The target is the addiction module antidote protein from an unclassified Bradyrhizobium.

Target sequence: MTAPDPKDVLRSNPLKIADYLNEAFETDDLPKILAALKEALRAQNVSELSRRMGLRRDRLYKTFGGEIDPDFGRVLKLLEGLEVQITITPRKVRKPQALLKLGRPRKHPHEHK

Starting binder sequence: MDELDEMEATLDANEDRLTLEEIEVLLEENNEYFFALEDMRIAFREAVKAGKLSPEEIAEFRRESKALEEQADALDERIMALKARRQQ

Modelled complex:
Amino acid sequence: MTAPDPKDVLRSNPLKIADYLNEAFETDDLPKILAALKEALRAQNVSELSRRMGLRRDRLYKTFGGEIDPDFGRVLKLLEGLEVQITITPRKVRKPQALLKLGRPRKHPHEHK
Amino acid sequence: MDELDEMEATLDANEDRLTLEEIEVLLEENNEYFFALEDMRIAFREAVKAGKLSPEEIAEFRRESKALEEQADALDERIMALKARRQQ
Repeated sequence: MTAPDPKDVLRSNPLKIADYLNEAFETDDLPKILAALKEALRAQNVSELSRRMGLRRDRLYKTFGGEIDPDFGRVLKLLEGLEVQITITPRKVRKPQALLKLGRPRKHPHEHK
Repeated sequence: MDELDEMEATLDANEDRLTLEEIEVLLEENNEYFFALEDMRIAFREAVKAGKLSPEEIAEFRRESKALEEQADALDERIMALKARRQQ
């Protein structure tokens, strides 16, 4: 068996789709996120996916093809069709320099905490 | 020759003998064609915004792209119906 086509890697493969989309979402770059959603859609059998989602095929292309910013409800419906979902994690917080200096009035080993 | 016309000719000539694998290839080609239409519509919008098209050219593009979209959709319905019969 030859190595699978990259498109075949994402086709009907929720684990790979989730990894792919998570990488794009972590950039916080909307154009990159939208491009990743488009490619995840493009890797599928869009004729079957659209029918399973109850949406017209042309609407999927217009929504995710790069012409518009899709509304969030459409993004969620696409993710449902791709068998993935969004989970929210806290951003990695950079500590402000002021907090690293511990601006507390005083720190004493034997005082109340 | 138009890619959609070639798909149609393939179906007209071979519909009775196409395997499920061949049907899947046609579906992929049809779906890829729709993405190409979206790319053309995006480029068209940019050309309109840049003032590079006459009103006549704008009307012609809209008419032609709609006709191609309708042809691609009709082929998709035909291919999907064929796939459904072969999967019984």

All structures and binding outcomes here are computed predictions, and none is measured in an experiment.

## Mutant 1

With serine in place of Asp39, the binder is predicted to underperform the starting design, our initial reference. Asp39, on helix 2, forms a salt bridge with target Lys38, whereas the mutant has no reliable bound position. A short, neutral serine probably cannot replace that attraction.

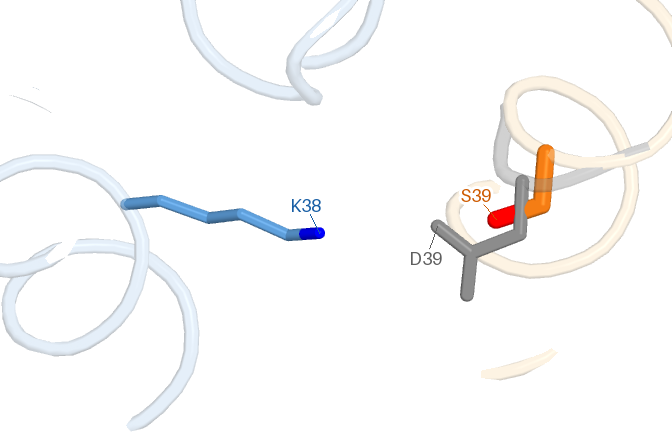
Serine in place of Asp39 near target Lys38, with the old side chain gray, the new one orange and target residues blue. Dashes in these pictures mark polar contacts in a single prediction; only those that persist from model to model count as bonds in the text.

## Mutant 2

With tryptophan in place of Asp76, the binder is expected to bind less tightly. From helix 3, Asp76 hydrogen-bonds to target Ser47 and pairs with target Arg51 and Arg57. Docking becomes uncertain, plausibly because a bulky, neutral ring cannot satisfy two arginines.

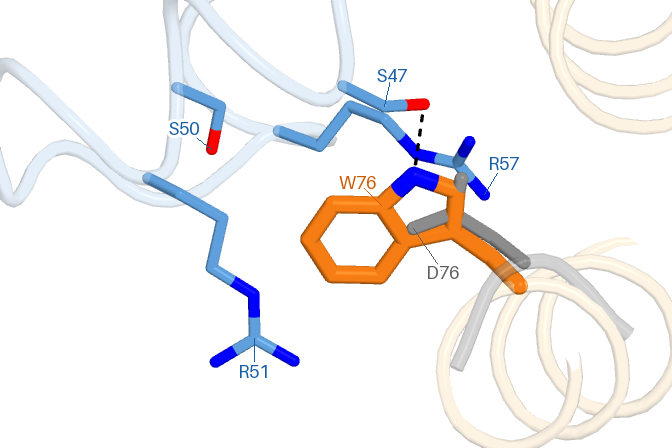
Tryptophan in place of Asp76, with target Ser47, Arg51 and Arg57.

## Mutant 3

Arginine in place of Glu29, glutamate in place of Ile42 and arginine in place of Lys83 together give a predicted impairment. In the reference, Glu29 has no steady partner, Ile42 rests against target Gly66 and Glu67, and Lys83 pairs with target Glu48. No clear binding mode emerges, and the edits' effects cannot be separated.

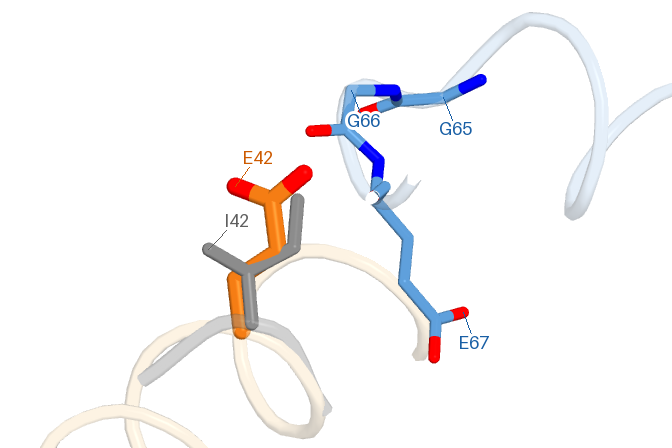
Glutamate in place of Ile42, overlaid on the reference pose, with target Gly65, Gly66 and Glu67.

## Mutant 4

Consider aspartate in place of Glu32, lysine in place of Phe34 and glutamate in place of Asp76. Predicted affinity is greatly lowered, leaving no dependable complex. Besides altering Asp76, the edits shorten the acid that pairs with target Lys7 and Arg42 and remove a ring lying against target Arg57 and Tyr61. Preserving the acidic charges may not preserve their geometry, and the lysine may repel Arg57.

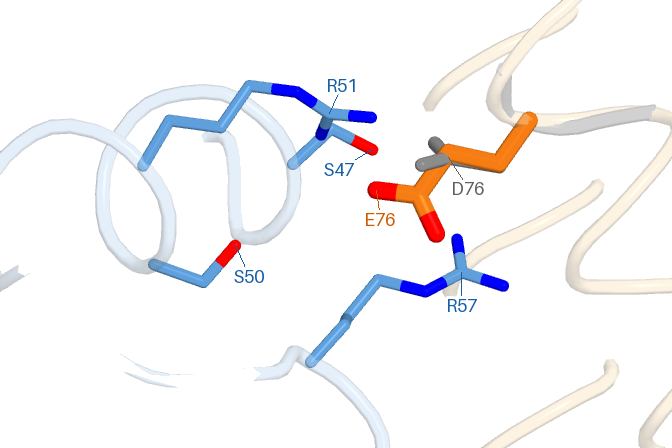
Glutamate in place of Asp76, overlaid on the reference pose, with target Ser47, Arg51 and Arg57.

## Mutant 5

The mutant with glutamine in place of Glu3 and arginine in place of Lys83 is modelled as a compromised binder, uncertainly placed. Glu3, on helix 1, has no steady target contact, and arginine keeps the charge that pairs Lys83 with target Glu48. The contacts do not explain this loss.

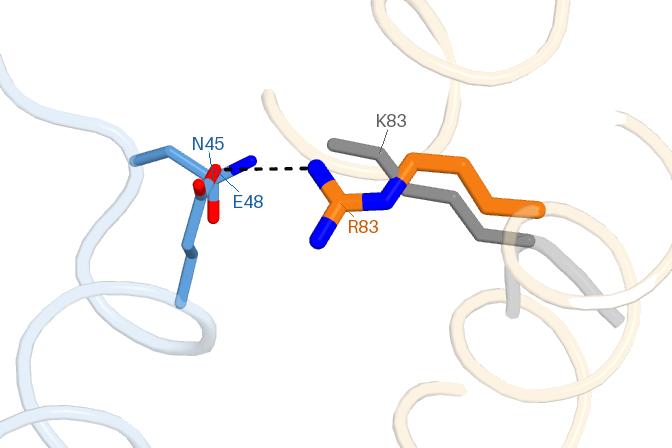
Arginine in place of Lys83, with target Asn45 and Glu48.

## Mutant 6

The sequence containing tyrosine in place of Glu38 and arginine in place of Gln71 is predicted to bind more tightly. Glu38, on helix 2, lies against target Tyr61 and Lys62 but brings negative charge near target Glu67. Tyrosine keeps the packing without that repulsion.

Elsewhere, binder Arg41 no longer sits near the like charge of target Lys62, while binder Glu28 and Glu32 lose their packing against target Arg11 and Arg42, respectively. Position 71 has no steady contact before or after, so tyrosine is the likelier contributor, although it is not tested alone. Both edits pass into the new reference.

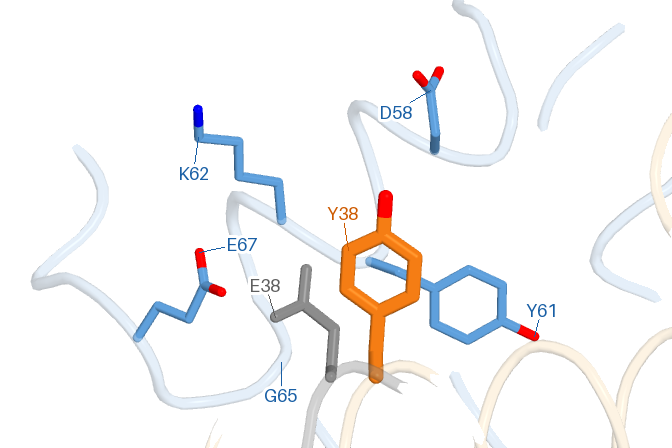
Tyrosine in place of Glu38, with target Tyr61, Lys62 and Glu67.

## Mutant 7

With leucine in place of both Phe34 and Asp76, and aspartate in place of Arg45, predicted binding falls far short of the reference. Phe34 covers target Arg57, Asp58 and Tyr61, and Arg45 pairs with target Glu67. The mutant finds no convincing fit, perhaps because it loses the ring and Asp76's salt bridges while facing Glu67 with another acid.

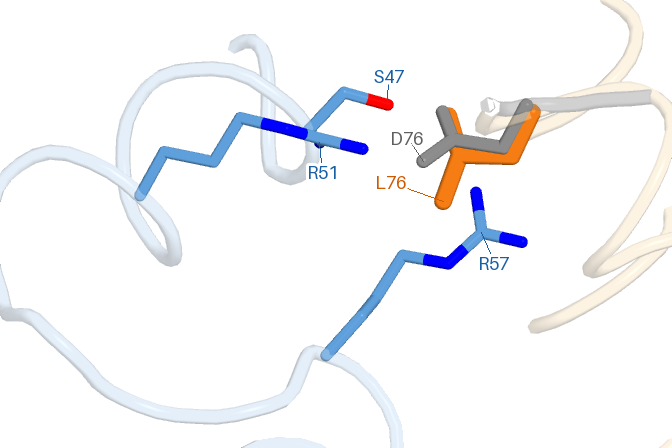
Leucine in place of Asp76, overlaid on the reference pose, with target Ser47, Arg51 and Arg57.

## Mutant 8

With valine in place of Asp73, the binder is expected to hold the target less tightly. Asp73, on helix 3, forms a salt bridge with target Arg57, which nonpolar valine cannot supply. Placement becomes unreliable, suggesting that this arginine favors more than one acidic partner.

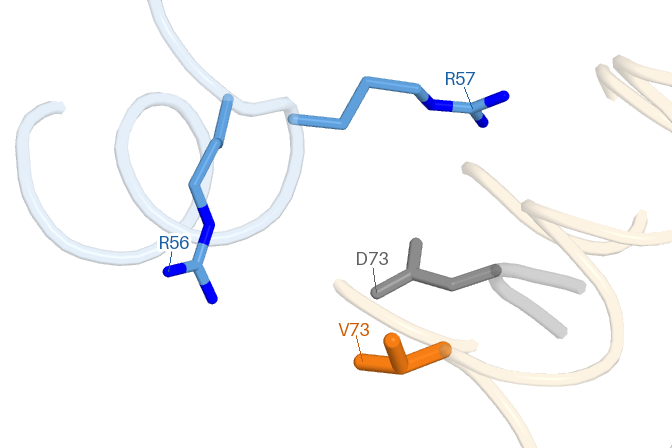
Valine in place of Asp73, with target Arg56 and Arg57.

## Mutant 9

Glutamate in place of Asn30 is a predicted impairment. Asn30, on helix 2, hydrogen-bonds to target Arg57, whereas glutamate only grazes target Ser47. Neighboring binder Asn31 also loses its hydrogen bonds to target Ser47, Arg57 and Tyr61. The charge should suit arginine, so the extra length probably disturbs this polar network.

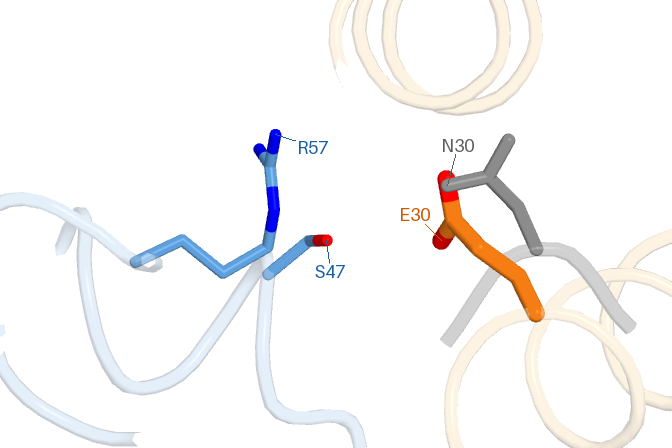
Glutamate in place of Asn30, with target Ser47 and Arg57.

## Mutant 10

Consider glutamine in place of Glu24, histidine in place of Asn30 and asparagine in place of Asp76. Computed affinity drops sharply, with no trustworthy bound arrangement. In the reference, Glu24 and Asn30 hydrogen-bond to target Asn45 and Arg57, respectively. Histidine may crowd its site, and asparagine lacks the charge for Asp76's salt bridges.

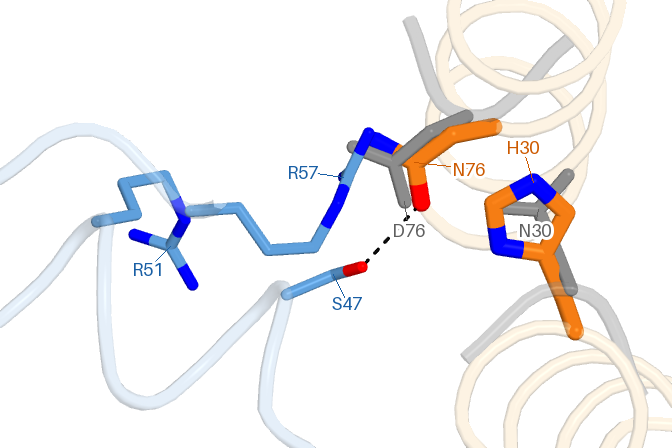
Asparagine in place of Asp76 and histidine in place of Asn30, with target Ser47, Arg51 and Arg57.

## Mutant 11

The mutant with phenylalanine in place of Tyr38 and glutamate in place of Asp76 is modelled as a severely compromised binder that docks ambiguously. Both edits look conservative: the ring against target Tyr61 and Lys62 loses a hydroxyl, and the acid at target Arg51 and Arg57 gains a carbon. Mutant 4 shares the longer acid, which casts suspicion on it without isolating it.

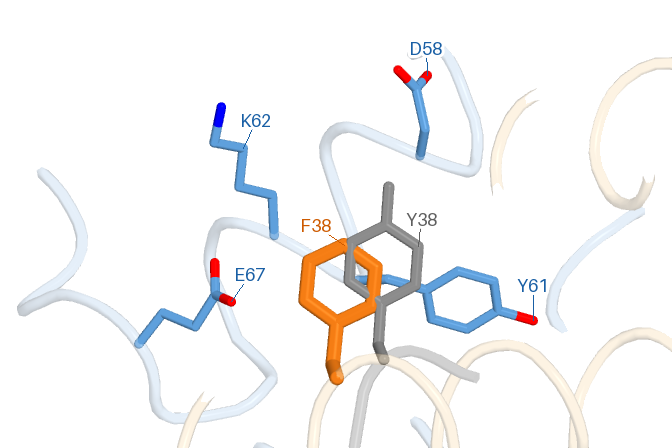
Phenylalanine in place of Tyr38, with target Asp58, Tyr61 and Lys62.

## Mutant 12

The sequence containing valine in place of Asn31, lysine in place of Glu32 and glutamate in place of Tyr38 is predicted to bind far more loosely. Valine cannot make Asn31's side-chain hydrogen bonds, lysine reverses the charge facing target Lys7 and Arg42, and glutamate returns an acid near target Glu67. Any of these could explain the poorly defined complex.

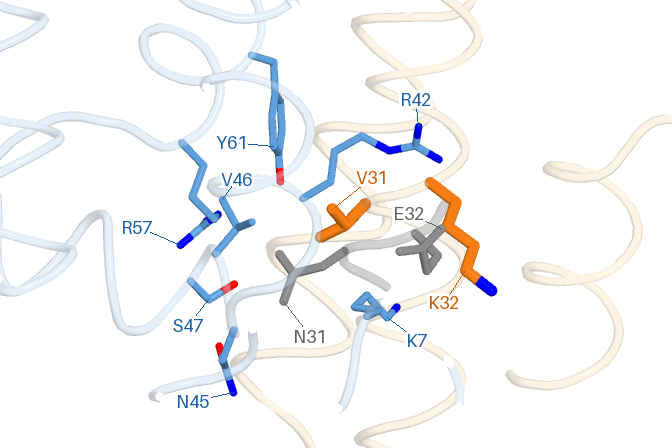
Valine in place of Asn31 and lysine in place of Glu32, with target Lys7, Arg42, Ser47 and Arg57.

## Mutant 13

With tyrosine in place of Glu32 and tryptophan in place of Asp39, the binder is predicted to underperform the reference badly. These helix 2 acids form salt bridges with target Lys7, Arg42 and Lys38. Large, neutral rings presumably suit this basic patch poorly, and no clear fit is found.

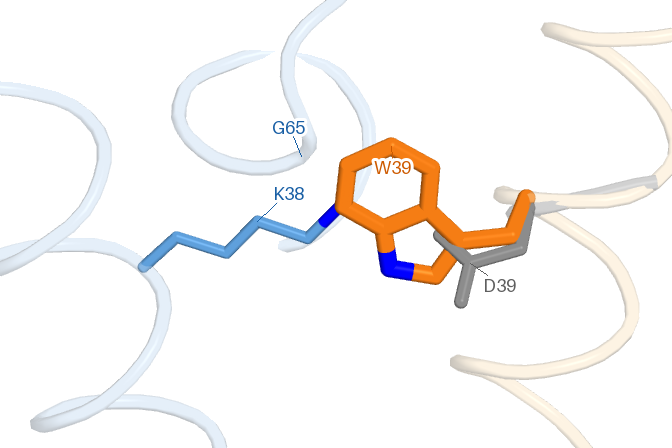
Tryptophan in place of Asp39, overlaid on the reference pose, with target Lys38 and Gly65.

## Mutant 14

With lysine in place of Ile42 and tyrosine in place of both Ala72 and Glu77, binding is expected to be much weaker. Ile42 rests on target Gly66 and Glu67, Ala72 brushes target Arg57, and Glu77 pairs with target Arg51. Added bulk and a lost acid on helix 3 may contribute to the uncertain docking, as may the new positive charge.

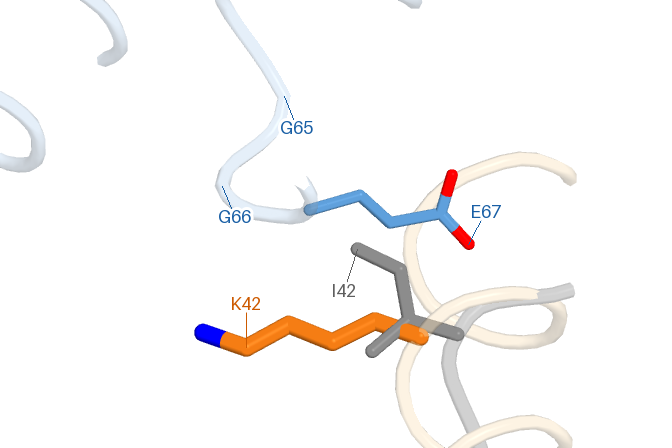
Lysine in place of Ile42, with target Gly65, Gly66 and Glu67.

## Mutant 15

Phenylalanine in place of Tyr38, asparagine in place of Glu69 and glutamate in place of Asp73 give a large predicted impairment, with no reliable placement. Removing Glu69's charge near target Asp58 ought to relieve repulsion. Any benefit is apparently outweighed, perhaps by the missing hydroxyl or the longer acid at target Arg57.

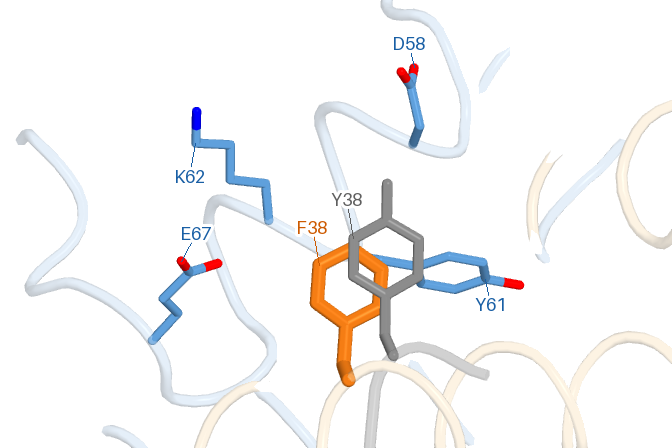
Phenylalanine in place of Tyr38, with target Asp58, Tyr61 and Lys62.

## Mutant 16

Consider aspartate in place of Asn30. Relative to the reference, predicted affinity is raised. The hydrogen bond to target Arg57 becomes a salt bridge. Glutamate brings the same charge in mutant 9 yet fares worse, so the charge seems to help when asparagine's length is kept. This mutant becomes the reference.

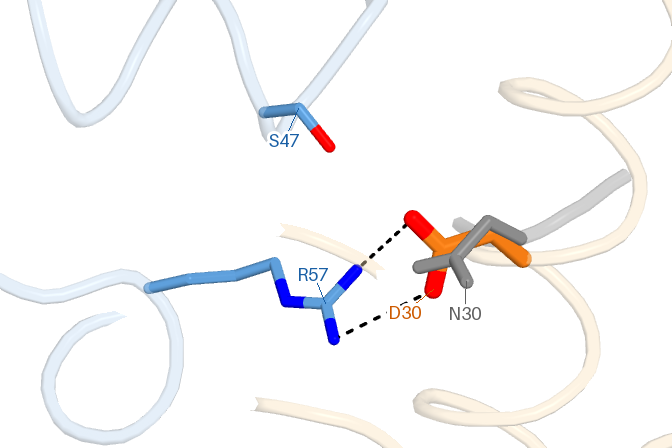
Aspartate in place of Asn30, with target Ser47 and Arg57.

## Mutant 17

The mutant with histidine in place of Arg41, glutamate in place of Ile42 and arginine in place of Lys83 is modelled as a greatly improved binder. Position 42 trades packing against target Gly66 and Glu67 for a salt bridge to target Lys38 and a hydrogen bond to target Tyr61. Arg83 keeps the bridge to target Glu48 and adds packing, while position 41 has no steady contact in either design.

Binder Asn31 also shifts: it leaves the backbone of target Ser47 to hydrogen-bond with those of target Gln44 and Val46, and leans on target Asn45 instead of Val46. Binder Glu24 loses its hydrogen bond to Asn45.

Two of these edits also occur in the weaker mutant 3, so their value apparently depends on the surrounding sequence, and none earns sole credit. All three enter the reference.

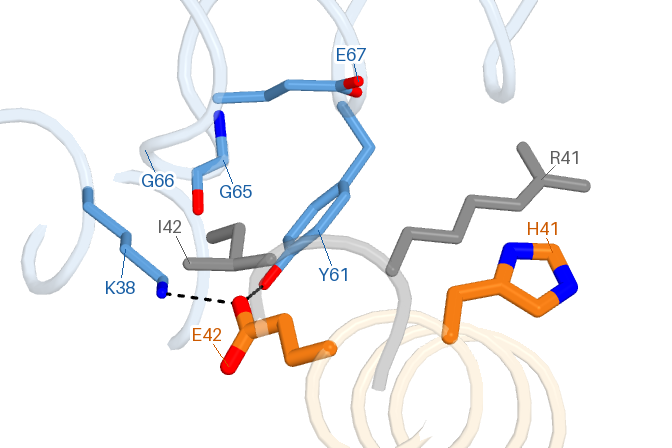
Glutamate in place of Ile42 and histidine in place of Arg41, with target Lys38, Tyr61, Gly66 and Glu67.

## Mutant 18

The sequence containing leucine in place of Asn31 and lysine in place of Phe35 is predicted to bind much more loosely, without a definite orientation. Leucine cannot reproduce Asn31's hydrogen bonds to the target backbone. Lysine replaces a ring nestled against target Arg42, Val46 and Tyr61, and may repel that arginine.

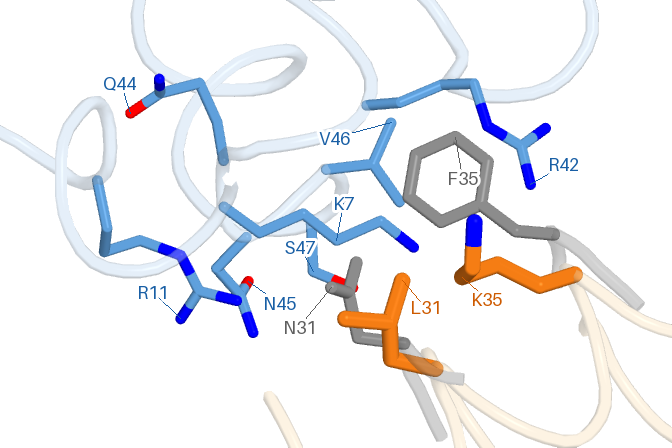
Leucine in place of Asn31 and lysine in place of Phe35, overlaid on the reference pose, with target Arg42, Gln44, Asn45 and Val46.

## Mutant 19

With isoleucine in place of Asp30, leucine in place of Phe34 and lysine in place of Arg45, predicted binding falls far below the reference. Isoleucine cannot make Asp30's polar contacts with target Ser47 and Arg57. Leucine offers less surface to target Val46, Arg57, Asp58 and Tyr61, and lysine may pair differently with target Glu67. Each could contribute to the unresolved docking.

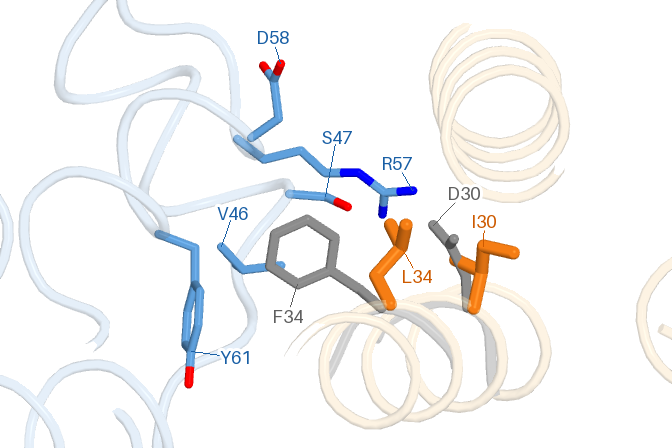
Leucine in place of Phe34 and isoleucine in place of Asp30, overlaid on the reference pose, with target Val46, Ser47, Arg57 and Tyr61.

## What the predictions favor

The best design is mutant 17, predicted to bind far better than the start and with a confidently modelled interface. It carries Asp30, Tyr38, His41, Glu42, Arg71 and Arg83.

Final binder sequence: MDELDEMEATLDANEDRLTLEEIEVLLEEDNEYFFALYDMHEAFREAVKAGKLSPEEIAEFRRESKALEERADALDERIMALRARRQQ

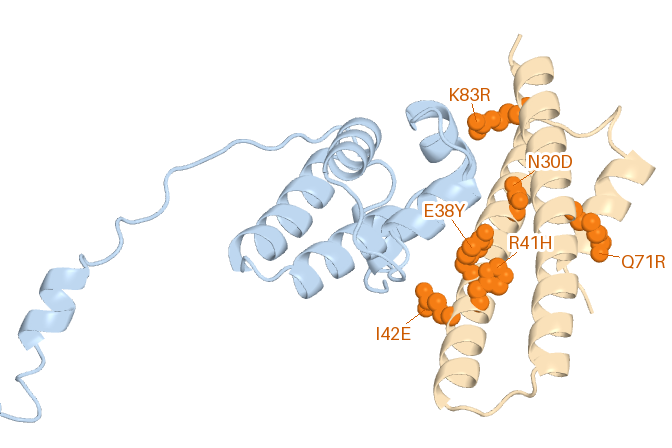
The final complex, with the target pale blue, the binder pale orange and side chains that differ from the start as orange spheres.

The predictions favor short acids around target Arg57, supplied by binder Asp30, Asp73 and Asp76, each supported by a single-edit comparison. Along helix 3, Asp76 and Glu77 pair with target Arg51, Met80 lies against target Ser47 and Arg51, and Arg83 meets target Glu48.

On helix 2, they favor aromatic Phe34, Phe35 and Tyr38 around target Tyr61, with a small, polar Asn31 reaching the target backbone. Complementary charges flank these rings: binder Glu28, Asp39, Glu42 and Arg45 pair with target Arg11, Arg42, Lys38 and Glu67, respectively. Most of these preferences rest on modelled contacts and combined edits, so they are less certain.

The predictions argue against removing the acids at binder positions 39, 73 and 76 or lengthening the one at 30. More tentatively, they disfavor glutamate at 73 or 76 and nonaromatic side chains at 34, 35 and 38. This target appears to want both a matching charge and a side chain of the length that puts it in place.